# Reading a nanobody interface on a RidA family protein, one mutation at a time

The target is a RidA family protein from *Streptomyces*.

Target sequence: MSAVRRVSTGAPWEELFGYSRAVELPGGLVLVSGCTSVIDGEIADGTPYEQAVNSFNVAIAALKELGLDASHVVRTRMYLTHARDVDEVGRAHKELFDEVRPVASMIIVSGFVDPRLVVEVEVEAHRGDSV

Starting nanobody, numbered sequentially from its first residue: QVQLQESGGGLVQAGGSLRLSCAASGRILDHMFLGWFRQAPGTEREFVAAIRLSSGSTYYADSVKGRFTISIDKAKNTVYLQMNSLKPEDTAVYYCAAIIVLFGAEDIYYWGQGTQVTVSS

Predicted starting complex, target first:
Amino acid sequence: MSAVRRVSTGAPWEELFGYSRAVELPGGLVLVSGCTSVIDGEIADGTPYEQAVNSFNVAIAALKELGLDASHVVRTRMYLTHARDVDEVGRAHKELFDEVRPVASMIIVSGFVDPRLVVEVEVEAHRGDSV
Amino acid sequence: QVQLQESGGGLVQAGGSLRLSCAASGRILDHMFLGWFRQAPGTEREFVAAIRLSSGSTYYADSVKGRFTISIDKAKNTVYLQMNSLKPEDTAVYYCAAIIVLFGAEDIYYWGQGTQVTVSS
């Protein structure tokens, strides 16, 4: 059986509501749930740049549990609450992914559950040549 | 931004009952859960029960289902845990929590100080 591998945070909500932090599919595609600047259950507020770095680092940590890292990222999506923050978030993205060059989207949304959060990110990765 | 104060803990014999209360104040949002976690010495904090403020939907860990009931008095912003048919393995510090569940993102927790429940055999 080709296994779907899952990364779990251990939170009870995953079982209650049926979701995972990350999944790896047969063929090596990896999907990571949206990540924000929340560390150990607390908001690490900061500049849009800092929140973007924190959020991507949470996503990359999930990839590392599967033996992958930022070099495997093939798609990013960045959700922002304010259009004025595009350049700061774009700077974080370039610093993290300039050598990898994933496909990317940046989208303005009306808000997140706490107004101190101004960025959420999603990543997709590929384990490389797993044919 | 959220304050939580537990009360109602104590010593009880196996088979007995206790009712825990948690008064919530501050920025309480309708999409939050209010709930209870517990931690015995040498173990990780574990989920007990939660109620979603907006819907009143309740959720329970398998180990307490049928014995514990969570409820809320929204006028008092107070959540209750009625614990019946208590067993020695229910001995723990019980923490009230307010939780924002983000479905994959890191969840946001606000914790109370905890109240001790001890069940003697």

The structures described here, and the effect of every mutation, were inferred from a structure prediction model's own rating of the interface; nothing was measured, and whether any of these designs really binds is unknown.

## CDR3 at Val113, with neighbors in CDR1 and CDR2

Under p.Ile100Val, the interface with the target was predicted to become neither stronger nor weaker than that of the starting nanobody, which therefore remained the working design, meaning the best so far. Residue 100 lies in CDR3, where Ile100 rested against Val113 of the target. Val100 did the same. Valine is only slightly smaller than isoleucine and just as nonpolar, which probably explains the tie.

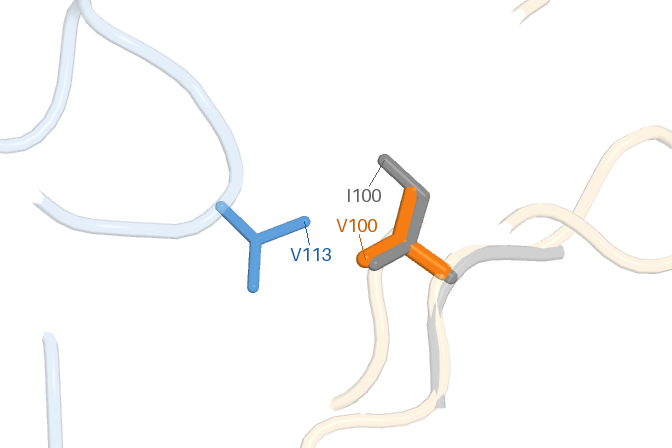
Binder p.Ile100Val beside target Val113, with the old side chain in gray, the new one in orange and the target in blue. Each close-up shows one of several predicted models, with close polar atoms joined by dashes; the text counts only contacts that most of the models share.

It was p.Tyr59His/p.Asp107Tyr that was evaluated next, and the resulting binder was predicted to be a far looser one than the working design, which stayed unchanged. In CDR2, Tyr59 had lain against target Leu16; in CDR3, Asp107 had sat against target Trp13. The model could not place the double mutant with any confidence, so there are no new contacts to read. Histidine is more polar than tyrosine, and tyrosine is much bulkier than aspartate, so either change could have done harm. The pair does not show which one did.

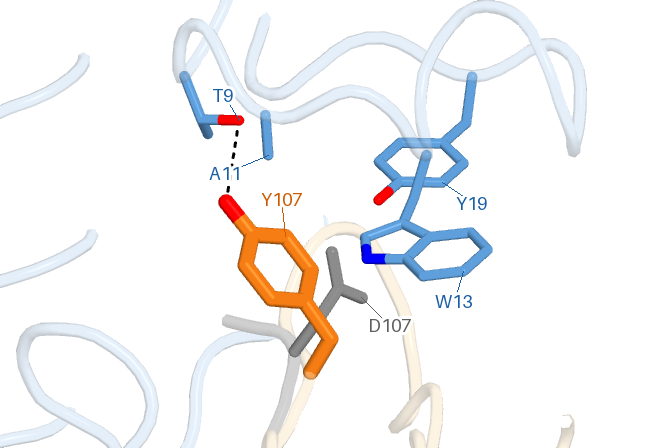
Binder p.Asp107Tyr, with target residues Thr9, Ala11, Trp13 and Tyr19.

Set against the working design, p.Leu29Arg/p.Ile100Leu came out as equivalent in predicted binding and was not carried forward. Leu29, in CDR1, had made only slight contact with target Val113. Arg29 formed a salt bridge with target Asp114 and lay against Pro115, while Leu100 kept the nonpolar contact with Val113 and also reached Asp114. Binder His31 gained a hydrogen bond to the backbone of Val113. Elsewhere, however, Phe47 lost its contact with Trp13, and Glu106 lost its salt bridge with target Arg21. One charge pair gained and another lost may have roughly cancelled out.

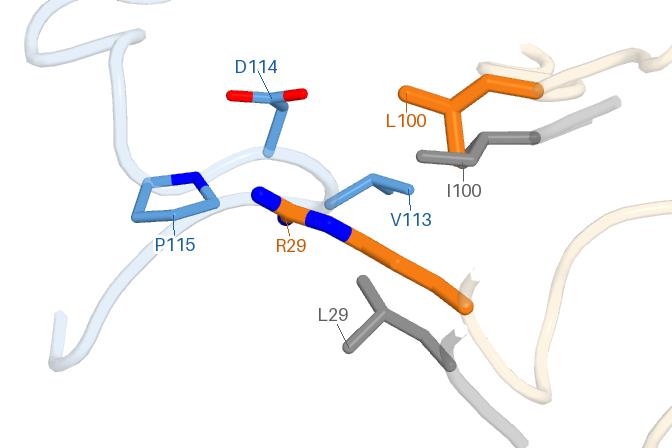
Binder p.Leu29Arg and p.Ile100Leu, with target residues Val113, Asp114 and Pro115.

## From the end of CDR3 to CDR1 and CDR2

The p.Tyr110Arg variant showed better predicted binding, and it became the new working design. Tyr110, near the end of CDR3, had only grazed target Asp114 and Arg116. Arg110 made an equally light contact, now with target Glu42. An arginine's positive charge suits a nearby glutamate, which may have helped, but so slight a contact explains the gain only weakly. In the same model, binder Arg27 came close to target Arg116, a pairing of like charges that would not be expected to help.

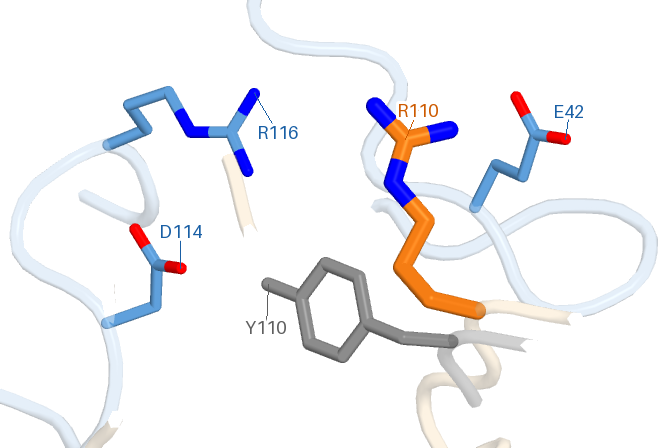
Binder p.Tyr110Arg, with target residues Glu42, Asp114 and Arg116.

Following p.Phe33Leu/p.Leu102Asp, the target was predicted to be bound better than by the working design, and both mutations were kept. Phe33, in CDR1, had touched target Trp13 and Phe17; Leu33 touched only Trp13. In CDR3, Asp102 held on to the contact with Val113 that Leu102 had made, but it also sat near Glu120, another acid. Neither local change looks like an improvement. Around them, though, Phe37 reached Trp13, Phe47 reached Leu16 and Val101 reached Phe17. These added nonpolar contacts may account for the gain, although the two mutations were not separated.

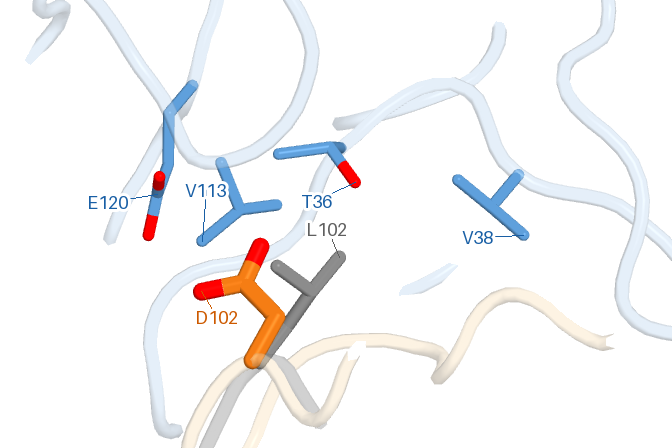
Binder p.Leu102Asp, with target residues Thr36, Val38, Val113 and Glu120.

Under p.Arg27Asp/p.Tyr59Gly, the interface with the target was predicted to become far weaker, and the working design stood. Asp27, in CDR1, removed the like-charge approach to target Arg116 but found no lasting contact of its own. In CDR2, Tyr59 had been lying against Leu16 and Phe17; Gly59, with no side chain, touched nothing. Phe37 also lost Pro12, Phe47 lost Leu16, and Ala105 lost its backbone pairing with target Gly34. New contacts from Arg52, Val101 and Asp107 did not make up for this. The missing tyrosine ring is a likely contributor, but Asp27 cannot be ruled out.

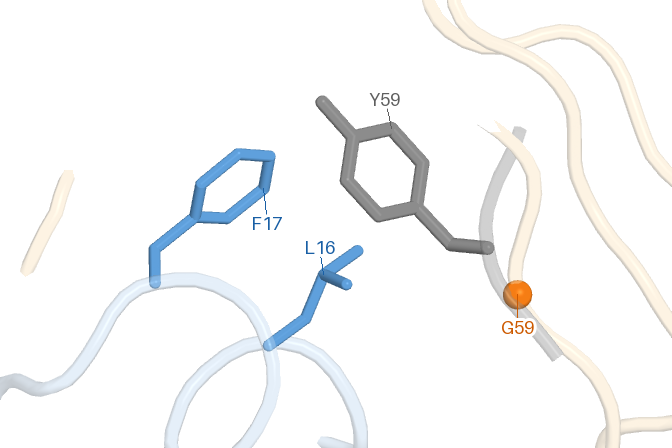
Binder p.Tyr59Gly, with target residues Leu16 and Phe17.

## The middle of CDR3

It was p.Glu106Gly/p.Asp107Asn that was evaluated next, and the resulting binder was predicted to be a tighter one than the working design, so it took over that role. Glu106 had formed a salt bridge with target Arg21 and touched Val38; Gly106 kept only a trace of either contact. Asn107 stayed against Trp13, as Asp107 had, and added a hydrogen bond to target Tyr19. Nearby, the backbone of Phe103 also bonded to Tyr19, and Ala105 gained contact with Cys35 and backbone pairing with Thr36. These new hydrogen bonds may have outweighed the lost salt bridge. How much each mutation contributed is unknown.

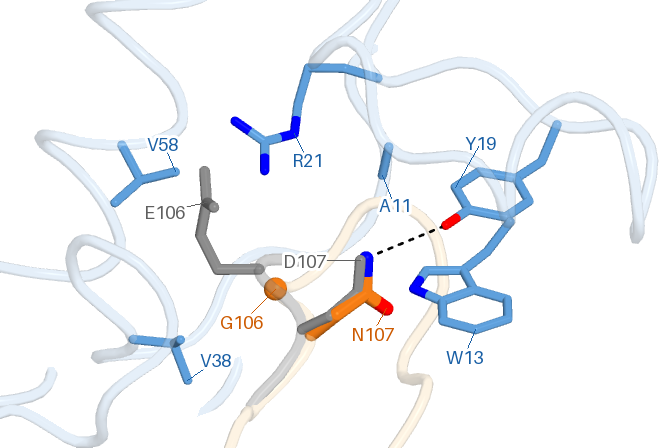
Binder p.Glu106Gly and p.Asp107Asn, with target residues Ala11, Trp13, Tyr19, Arg21, Val38 and Val58.

Set against the working design, p.Gly104Asn/p.Tyr109Trp came out far worse in predicted binding and was dropped. The backbone of Gly104 had been hydrogen-bonded to target Arg21 and Ser33; Asn104 lost both bonds and merely lay against Gly34. Trp109 kept the backbone pairing with target Gly41 but lost Tyr109's hydrogen bond to Trp13. Phe103 lost its bond to Tyr19, and Ala105 its bonds to Thr36. A new salt bridge between Arg110 and target Glu42 did not compensate. Asparagine is much larger than glycine and may have disturbed this stretch, though Trp109 could share the blame.

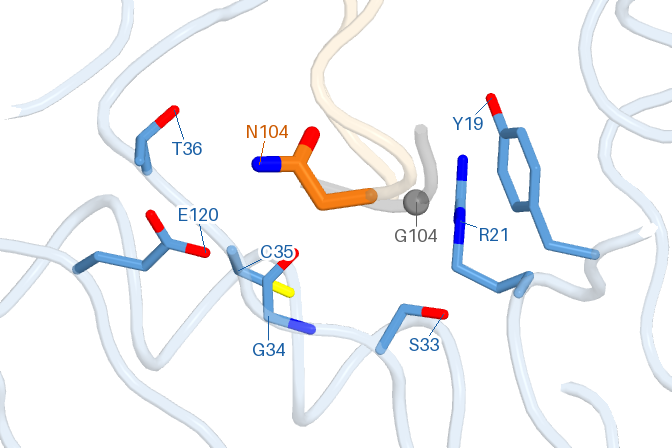
Binder p.Gly104Asn, with target residues Tyr19, Arg21, Ser33, Gly34, Cys35, Thr36 and Glu120.

The p.Phe103Tyr/p.Tyr109His variant showed poorer predicted binding, and the working design was retained. Tyr103 still lay against target Phe17 and Tyr19, but its backbone no longer bonded to Tyr19. His109 kept the hydrogen bond to Trp13 and the pairing with Gly41, and even rested against Trp13. The losses were elsewhere: Gly104's backbone bond to Arg21, and Ala105's contact with Cys35 and pairing with Thr36. Those missing hydrogen bonds may explain the drop, but which mutation caused them is unclear.

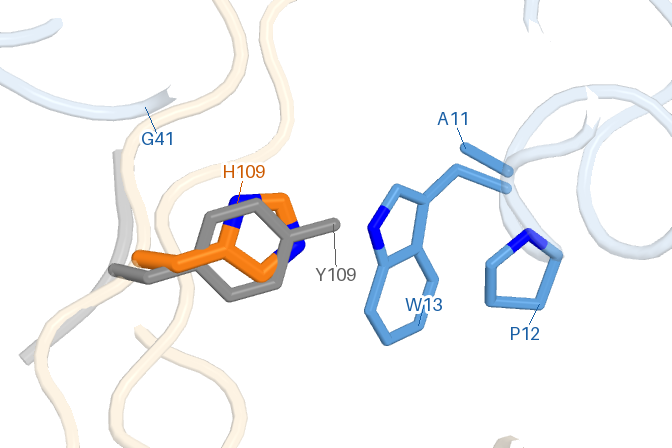
Binder p.Tyr109His, with target residues Ala11, Pro12, Trp13 and Gly41.

Following p.Leu33Phe/p.Gly106Arg, the target was predicted to be bound far worse than by the working design, which was left as it was. Phe33 restored the starting residue and, with it, contact with both Trp13 and Phe17. Arg106 only brushed Val38. Phe47 lost Trp13, Phe103 its backbone bond to Tyr19, and Ala105 its pairing with Thr36. An arginine at 106 brings positive charge to the neighborhood of target Arg21, which is a plausible reason for the loss, though Phe33 was not tested apart from it.

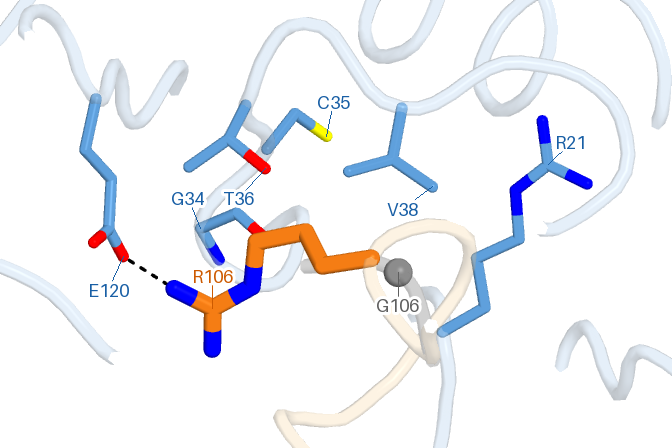
Binder p.Gly106Arg, with target residues Arg21, Gly34, Cys35, Thr36, Val38 and Glu120.

Under p.Asn107His/p.Tyr109Trp, the interface with the target was predicted to become far weaker, and neither mutation was kept. His107 gave up Asn107's contacts with Trp13 and Tyr19 for Val38 and a hydrogen bond to Asp114. Trp109 lost both the hydrogen bond to Trp13 and the pairing with Gly41, and lay against Asp114 instead. Leu33 and Phe47 also came away from Trp13, and Ala105 lost its pairing with Gly34. Two bulkier side chains side by side may not have fitted here, and the loss of so much contact with Trp13 is consistent with the result.

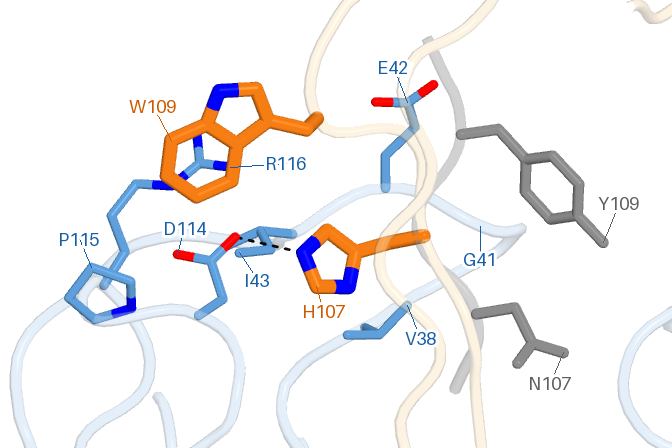
Binder p.Asn107His and p.Tyr109Trp, with target residues Val38, Gly41, Glu42, Ile43, Asp114, Pro115 and Arg116.

## CDR3 again, with a return to CDR1

It was p.Gly104Ala, on its own, that was evaluated next, and the resulting binder was predicted to be about as tight as the working design, which was kept. The backbone at 104 exchanged its hydrogen bonds to Arg21 and Ser33 for one to Tyr19. Phe103 lost its own bond to Tyr19, and Ala105 one of its bonds to Thr36. On contacts alone a small loss might have been expected. Alanine adds only a methyl group, far less bulk than asparagine, which may be why the site tolerated it.

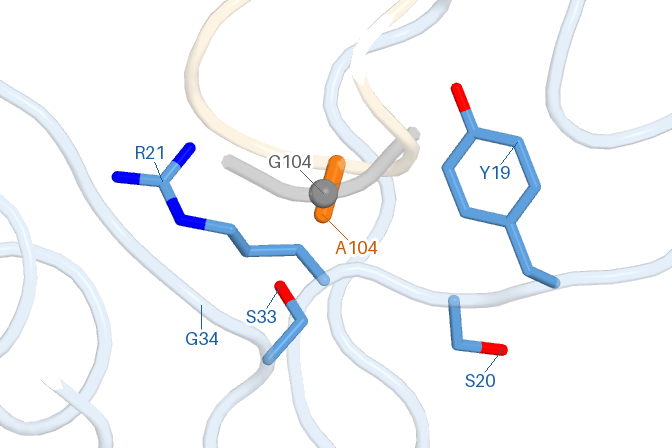
Binder p.Gly104Ala, with target residues Tyr19, Ser20, Arg21, Ser33 and Gly34.

Set against the working design, p.Ile108Arg/p.Tyr109Thr came out far worse in predicted binding and went no further. Ile108 had rested against target Val38 and Ile43, while Tyr109 was hydrogen-bonded to Trp13 and paired with Gly41. The model gave no trustworthy placement for the mutant, so its contacts cannot be compared. A charged arginine is a poor match for two nonpolar side chains, and threonine lacks tyrosine's ring; either could have contributed.

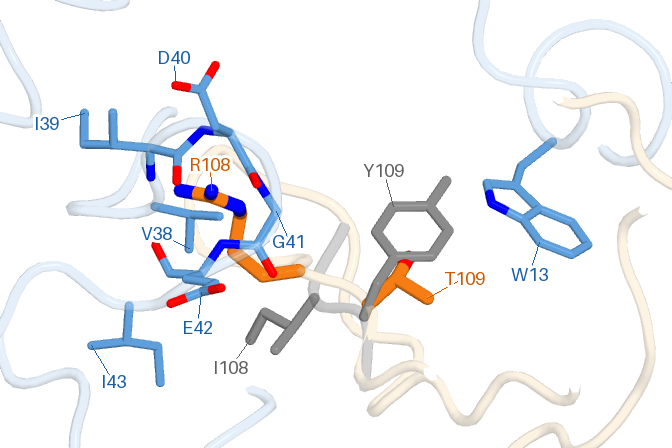
Binder p.Ile108Arg and p.Tyr109Thr, laid onto the earlier design's pose, with target residues Trp13, Val38, Ile39, Asp40, Gly41, Glu42 and Ile43.

The p.Leu29Ile variant showed essentially unchanged predicted binding, so the working design stayed in place. Leu29 had only skimmed target Val113, and Ile29 only skimmed Asp114. The two side chains are equal in size and both nonpolar, and with so little contact at stake a tie is unsurprising.

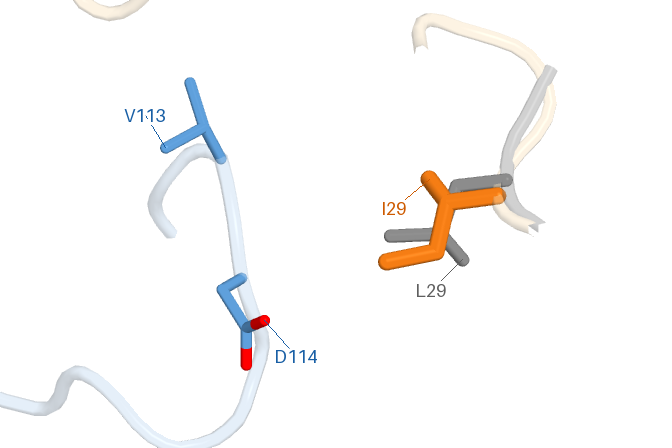
Binder p.Leu29Ile, with target residues Val113 and Asp114.

Following p.Ile108Leu/p.Tyr109Thr, the target was predicted to be bound far worse than by the working design, and the mutations were discarded. Leu108 stayed against Ile43 but exchanged Val38 for Glu42. Thr109 lost the hydrogen bond to Trp13 and the pairing with Gly41, leaving only a faint contact with Gly41. Ala105 also lost Cys35. Since leucine is so similar to isoleucine, the smaller, ringless Thr109 is the likelier cause, but the pair does not prove it.

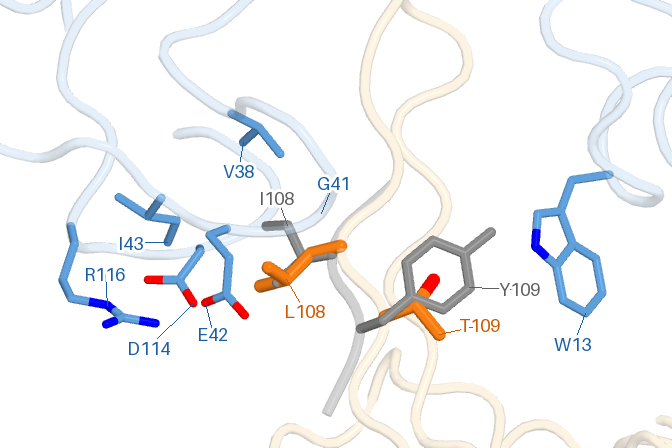
Binder p.Ile108Leu and p.Tyr109Thr, with target residues Trp13, Val38, Gly41, Glu42, Ile43, Asp114 and Arg116.

The best design overall was thus the one reached with p.Glu106Gly/p.Asp107Asn. It carries five mutations, p.Phe33Leu/p.Leu102Asp/p.Glu106Gly/p.Asp107Asn/p.Tyr110Arg, and was predicted to bind far better than the starting nanobody.

Final nanobody: QVQLQESGGGLVQAGGSLRLSCAASGRILDHMLLGWFRQAPGTEREFVAAIRLSSGSTYYADSVKGRFTISIDKAKNTVYLQMNSLKPEDTAVYYCAAIIVDFGAGNIYRWGQGTQVTVSS

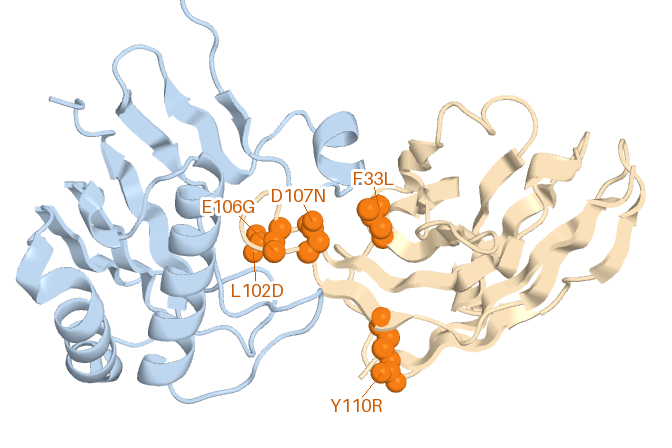
The whole final complex, with the target in pale blue, the binder in pale orange and the side chains that differ from the start as orange spheres.

## What this target wants from a binder

The predictions favor a nonpolar surface around target Trp13, Pro12, Leu16 and Phe17. In the final model, Leu33, Phe37, Phe47, Tyr59, Val101 and Phe103 supply it. Tyr59 is best left alone: histidine and glycine both accompanied large predicted losses, though always alongside a second mutation. Position 100 needs only a modest nonpolar side chain against Val113, and position 29 tolerates several kinds.

In the middle of CDR3, backbone hydrogen bonds to Tyr19, Arg21, Ser33, Gly34 and Thr36 recur in the better models. Small residues fit here: glycine or alanine at 104, and glycine at 106, where arginine near Arg21 is best avoided. Position 107 favors a compact polar residue, with asparagine in the best design and tyrosine or histidine in poor ones.

Position 108 calls for a nonpolar side chain facing Val38 and Ile43. Tyr109 should stay, since tryptophan, histidine and threonine all appeared only in weaker designs, although never alone. Arg110, near Glu42, is the one improvement that a single mutation isolates. Asp102 belongs to the best design, but its closeness to Glu120 leaves its own value in doubt.